The target is a transcription regulator PadR N-terminal domain-containing protein from Lactobacillaceae.

Target sequence: MNAQLKKGFLEYCILATLNKGDSYGYRIIRDVESVIKISESTLYPILKRLEKKQFIESHNQIYNNRVRRYYHITPIGVASGKDFLKDERTIQHLYDFIGNVQSSMKK

Starting minibinder: SEADEEILENFYYEIADSQQEIEDIQEAVEEAGESGEIMAAARALLALVQRLVALLIKLRAERSPRKKQRLRRQIQRLLRQLQRQVREAQALQ

Nothing here was measured experimentally: structures and binding effects alike are computational predictions.

Is the binder's D17G mutant predicted to bind more strongly or more weakly than the starting sequence, our first working design?

Result: Far more weakly, by prediction. D17, on binder helix 1, lies against target K48 and forms a salt bridge with it. Glycine has no side chain to offer the lysine and tends to loosen a helix, and either could explain why the mutant has no reliable modelled placement on the target.

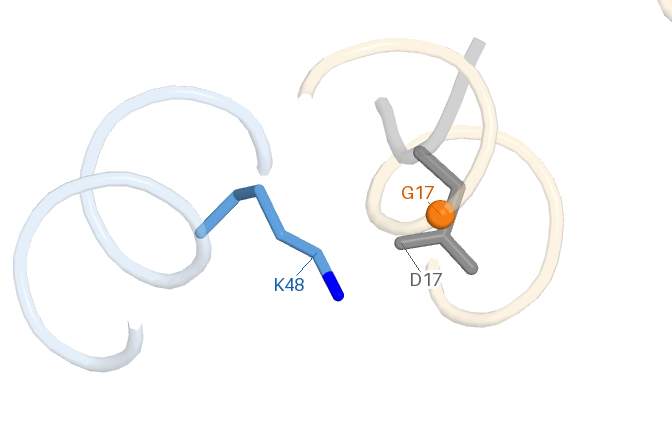
D17G overlaid on the earlier design's pose near target K48, with the old side chain gray, the new residue orange and the target blue. The close-ups each come from a single predicted structure, whose polar contacts are dashed; the text counts only contacts that most of the models share.

In predicted binding, is R60N an improvement or a regression over the working design?

Result: A predicted improvement. R60, on binder helix 2, forms a salt bridge with target E40, whereas the shorter, neutral asparagine makes no lasting contact. The contacts do not explain the gain, but they suggest that this salt bridge is dispensable. R60N is carried forward.

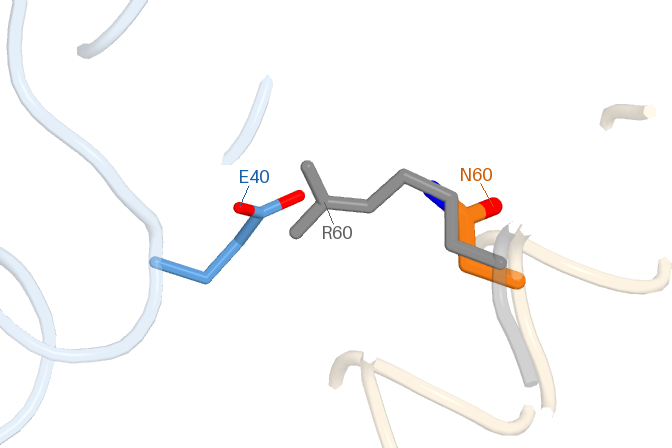
The R60N substitution beside target E40.

A colleague expects A16I to bind more poorly than the working design. Do the predictions agree?

Result: Yes, predicted binding is much poorer. A16, on binder helix 1, rests its methyl group against target Y44 and P45. With isoleucine, no bound arrangement can be modelled with confidence, probably because the branched side chain needs more room than this close approach allows.

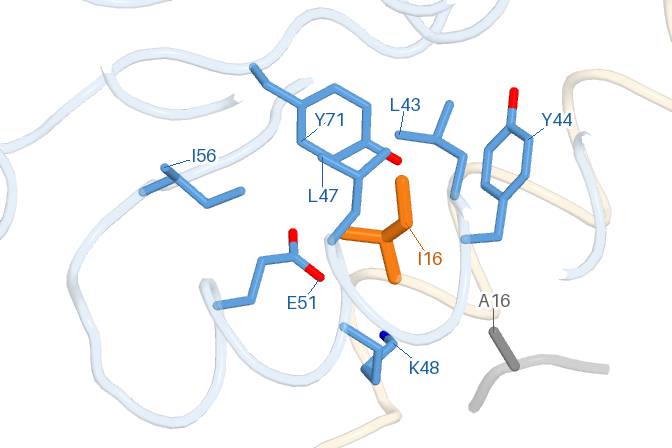
A16I overlaid on the earlier design's pose, with target residues including Y44, L47 and K48.

Does Y13S leave predicted binding intact?

Result: No, it is predicted to impair binding severely. Y13, on binder helix 1, hydrogen-bonds to target K48 and lies against both K48 and R69. An aromatic ring suits the long stems of these basic residues. Serine keeps a hydroxyl but gives up the ring and its reach, which may be why the mutant finds no dependable position on the target.

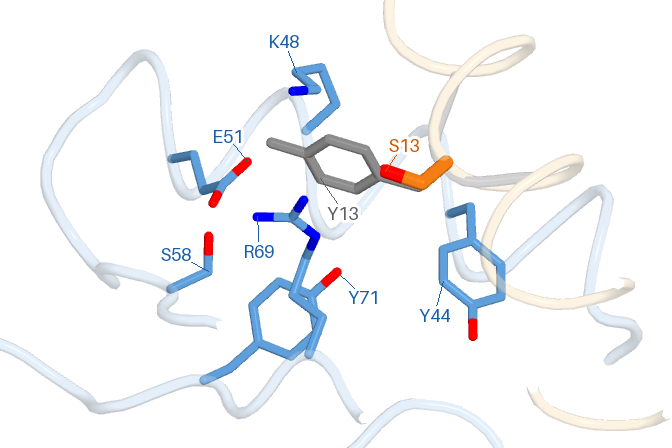
Y13S overlaid on the earlier design's pose, with target residues including Y44, K48 and R69.

Is E5D expected to make the binder stick better to the target?

Result: No, modelled binding is far worse. E5, early in binder helix 1, leans on target Y26 and forms a salt bridge with target R68. Aspartate has the same charge but is one carbon shorter, and only grazes R68. Binder E9 also loses contact with Y26, while binder Y13 gains contacts with target Y44 and E51 that do not compensate. Reach appears to matter here.

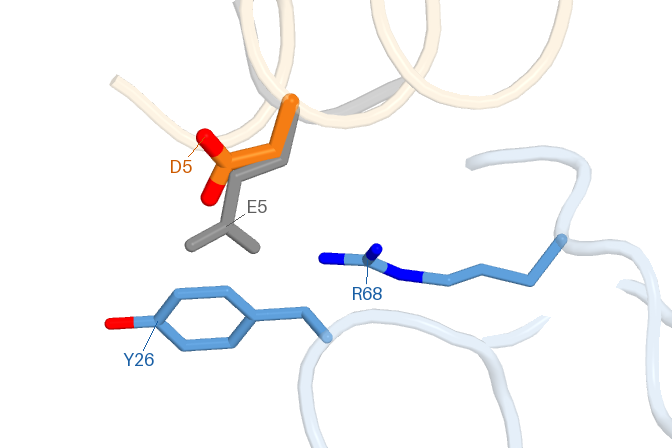
The E5D substitution beside target Y26 and R68.

Is the Y12N mutant computed to be a stronger or weaker binder than the working design?

Result: Much weaker, as computed. Y12, on binder helix 1, spreads across target E40, S41 and Y44. The small, polar asparagine is unlikely to cover that stretch of target helix as a broad ring does, and the mutant's placement is uncertain.

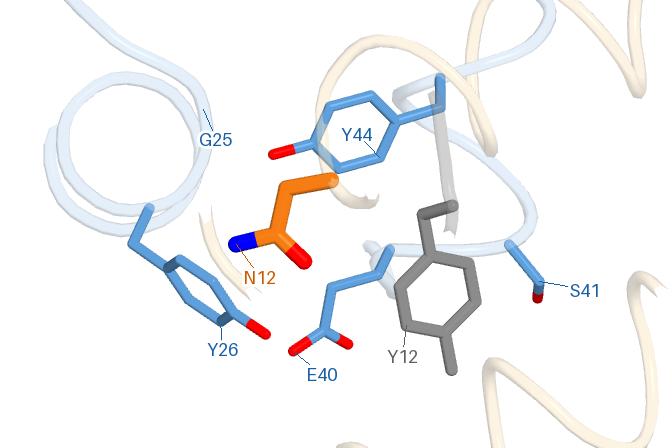
Y12N overlaid on the earlier design's pose, with target residues including E40, S41 and Y44.

Is A16H a step forward or a step back in modelled binding?

Result: A large step back in the model. Histidine puts a polar ring where the binder's alanine fits against target Y44 and P45, and no convincing complex emerges. Histidine and isoleucine differ in chemistry but are both much larger than alanine, so bulk is the likely shared problem.

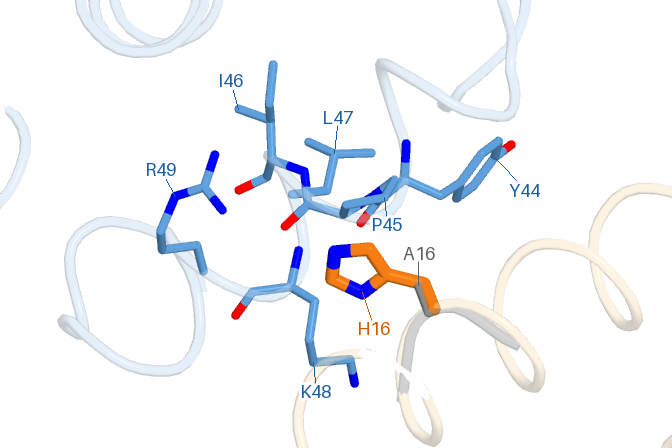
A16H overlaid on the earlier design's pose, with target residues including Y44, P45 and K48.

Is it true that D17T is predicted to bind more poorly than the working design?

Result: Yes, the predicted loss is large. Threonine cannot reproduce the salt bridge from binder D17 to target K48, and the mutant has no well-defined bound position. Threonine also branches next to the backbone, which can be awkward in a helix, so shape may contribute alongside charge.

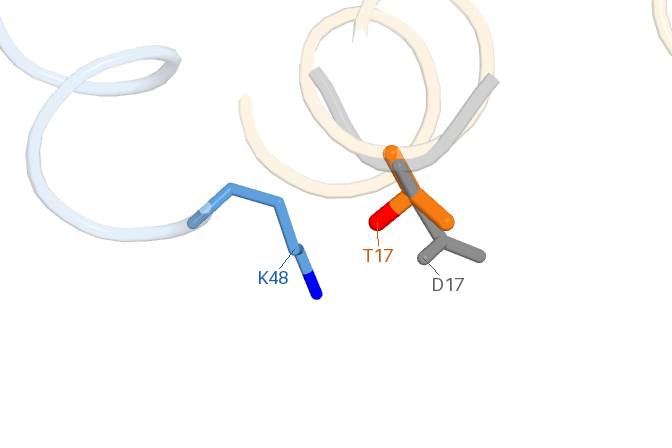
D17T overlaid on the earlier design's pose beside target K48.

Does modelled binding hold up under E5G?

Result: No, modelled binding falls sharply. Glycine gives up the contacts of binder E5 with target Y26 and R68. Nearby, binder E6 lets go of target V67 and binder E9 of target Y26, although binder Y13 picks up target E51. Together with E5D, this suggests that a full-length glutamate helps seat this end of helix 1.

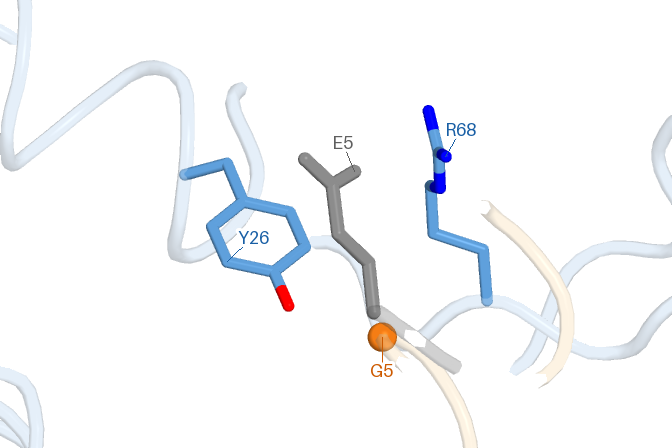
The E5G substitution beside target Y26 and R68.

Does D17S give the binder a better predicted hold on the target?

Result: Yes, it improves predicted binding. Serine stays against target K48 and replaces the salt bridge with a hydrogen bond. Elsewhere, binder L8 gains contact with target Y26, while binder E9 loses its salt bridge to target R68. Position 17 apparently needs no charge: given the glycine and threonine results, a small polar side chain without a branch next to the backbone may be what fits. D17S joins R60N in the working design.

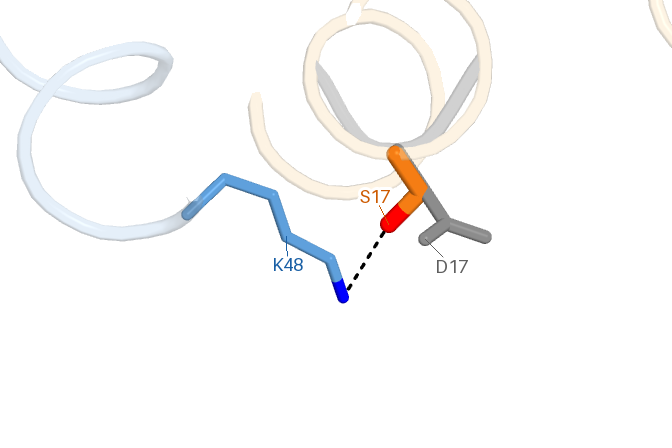
The D17S substitution beside target K48.

Is A3G expected to bind more strongly or more weakly than this working design?

Result: Far more weakly, by prediction. Alanine and glycine at this spot near the start of binder helix 1 both merely brush target R66. The losses lie elsewhere: binder E5 loses a salt bridge to target R30, and binder L8 and Q20 part from target Y26 and K48, respectively. Glycine may fray the helix, but the local contact does not explain the drop.

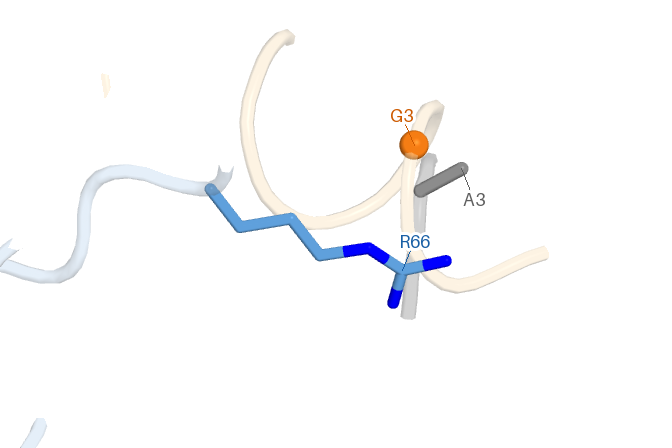
The A3G substitution beside target R66.

For computed binding, is E6Q an improvement or a regression?

Result: A large computed regression. E6, on binder helix 1, lies against target R66 and V67, with a salt bridge to the former and a hydrogen bond to the backbone of the latter. Neutral glutamine touches target R66 and R68 but makes neither polar link, and may offer too little in exchange. Binder E5 and L8 also lose their respective links to target R30 and Y26.

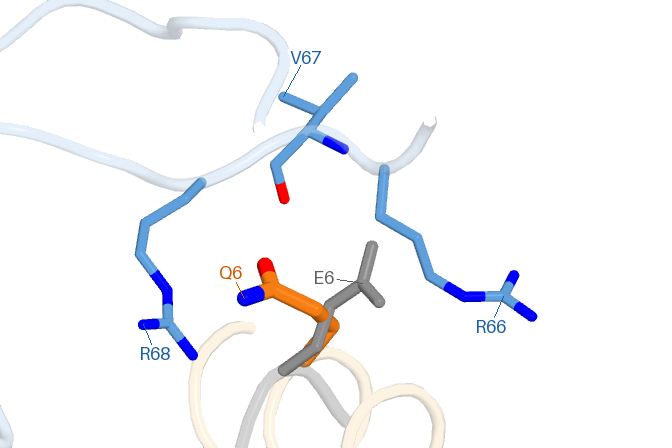
The E6Q substitution beside target R66, V67 and R68.

Suppose a colleague thinks A3Y weakens binding. Does the modelling bear that out?

Result: Yes, modelled binding is far weaker. Binder A3 only skims target R66, and tyrosine, for all its size, finds no stable contact. As with A3G, the links from binder E5 to target R30 and binder L8 to target Y26 disappear. Both replacements favor a helix less than alanine does, so A3 may act indirectly by steadying helix 1.

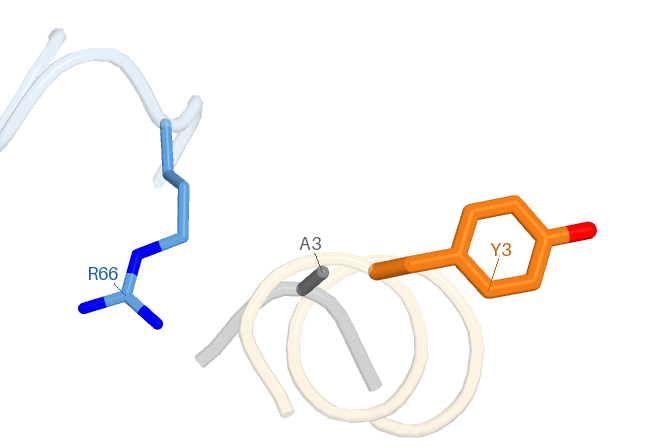
The A3Y substitution beside target R66.

Is E6I predicted to leave binding intact?

Result: Yes, and predicted binding improves. Isoleucine gives up the glutamate's salt bridge and backbone hydrogen bond, and rests against target R66 and R68. Binder E5 and L8 again lose their links to target R30 and Y26. All of that also happens with glutamine, but here binder E2 gains contact with target Y63 and N64, and binder E9 hydrogen-bonds to the backbone of target Y26. A hydrophobic side chain may suit the arginines' carbon stems and let the helix settle more favorably. E6I is carried forward with D17S and R60N.

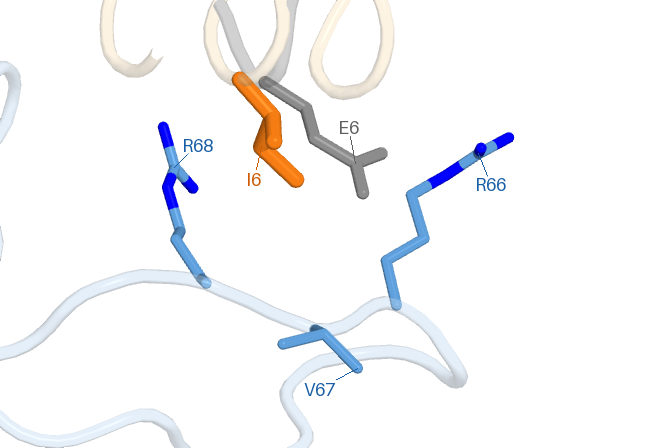
The E6I substitution beside target R66, V67 and R68.

Does L56V make the binder stick better in the model?

Result: No, predicted binding stays roughly where it was. Neither leucine nor the smaller valine at this position on binder helix 2 keeps in touch with the target, which probably explains the indifference. The working design retains L56.

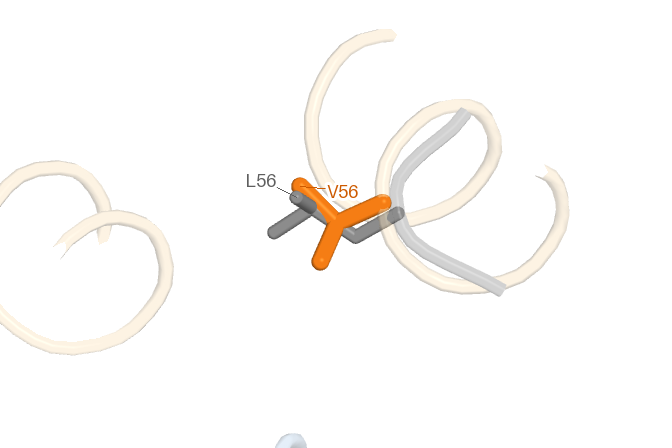
The L56V substitution, with no target residue near enough to draw.

Is the A89L mutant a stronger or weaker predicted binder than the working design?

Result: Neither, it is predicted to be about on par. Position 89, on binder helix 3, has no persistent target contact as alanine or leucine, so the extra hydrophobic bulk seems to add nothing to the interface. A89 stays.

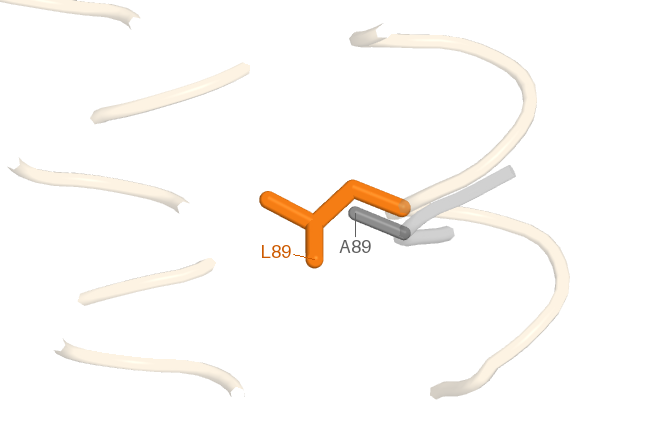
The A89L substitution, with no target residue within drawing range.

Does Y12H bring a gain or a loss in expected binding?

Result: A large expected loss. Histidine touches the same target residues as tyrosine, E40, S41 and Y44, and the only contact lost is between binder E2 and target N64. That hardly accounts for the size of the drop. Taken with Y12N, it suggests that the larger, more hydrophobic tyrosine ring covers this patch better than a smaller polar group.

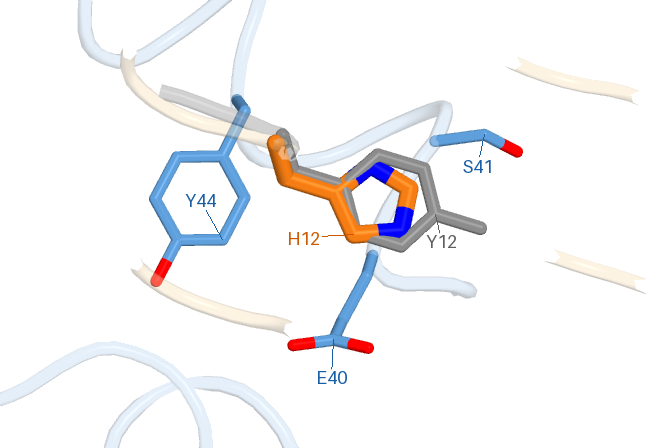
The Y12H substitution beside target E40, S41 and Y44.

A colleague suspects that S17D, which restores the starting residue, binds more poorly than the working design. Is that the prediction?

Result: No, predicted binding is comparable. Aspartate remains against target K48 and trades serine's hydrogen bond for a salt bridge. Serine's earlier advantage is not seen now that the binder carries I6, so the preference seems to depend on the rest of the interface. S17 is kept.

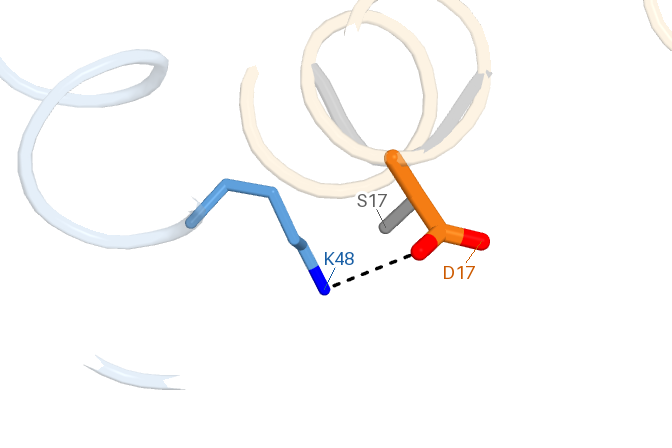
The S17D substitution beside target K48.

Does E9Y preserve computed binding?

Result: No, computed binding is badly impaired. E9, on binder helix 1, forms a salt bridge with target R68, hydrogen-bonds to the backbone of target Y26 and lies against target Y44, though it also sits near the like charge of target E40. Tyrosine would remove that repulsion, but it cannot form the salt bridge and may be too bulky for the site. The mutant cannot be placed reliably, and E9 stays.

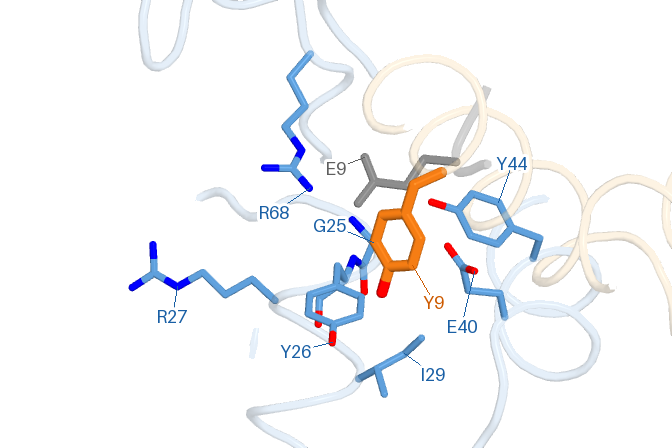
E9Y overlaid on the earlier design's pose, with target residues including Y26, E40, Y44 and R68.

The best design of the series carries E6I, D17S and R60N. It is predicted to bind far better than the start, and its interface is modelled with confidence.

Final sequence: SEADEIILENFYYEIASSQQEIEDIQEAVEEAGESGEIMAAARALLALVQRLVALLIKLNAERSPRKKQRLRRQIQRLLRQLQRQVREAQALQ

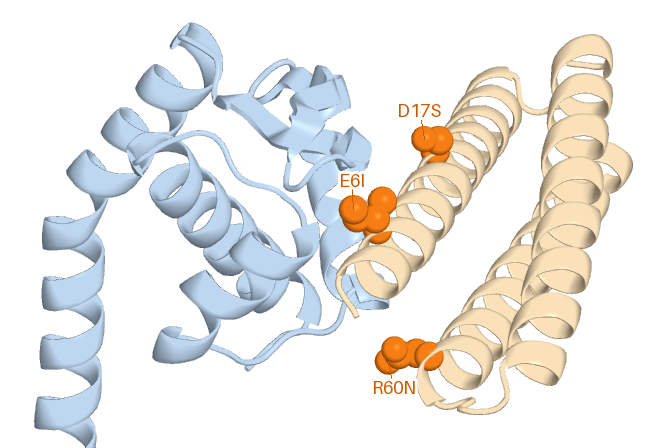
The whole final complex, with the target pale blue, the binder pale orange and the side chains that differ from the start as orange spheres.

Against this target, the predictions favor an interface carried almost entirely by binder helix 1. At its beginning, they favor glutamates at positions 5 and 9, both paired with target R68 and both reaching target Y26, along with alanine at 3. Position 6 does best with hydrophobic isoleucine against target R66 and R68, followed by glutamate, with glutamine far behind.

In the middle of that helix, they favor tyrosine at 12 over target E40, S41 and Y44, and tyrosine at 13 against target Y44, R69 and Y71, with hydrogen bonds to target K48 and E51. Position 16 is best kept as a small alanine against target Y44 and P45, and position 17 as serine or aspartate facing target K48. The final model also places binder E2 at target Y63, N64 and R68, binder Q20 and D24 at target K52, and binder V53 at target S41, though no mutant tests these. Outside helix 1, asparagine is preferred to arginine at 60, and the substitutions tried at 56 and 89 make little difference.

The predictions argue against glycine at binder positions 3, 5 or 17, a shorter acid at 5, tyrosine at 3 or 9, smaller replacements for the tyrosines at 12 and 13, added bulk at 16, and threonine at 17.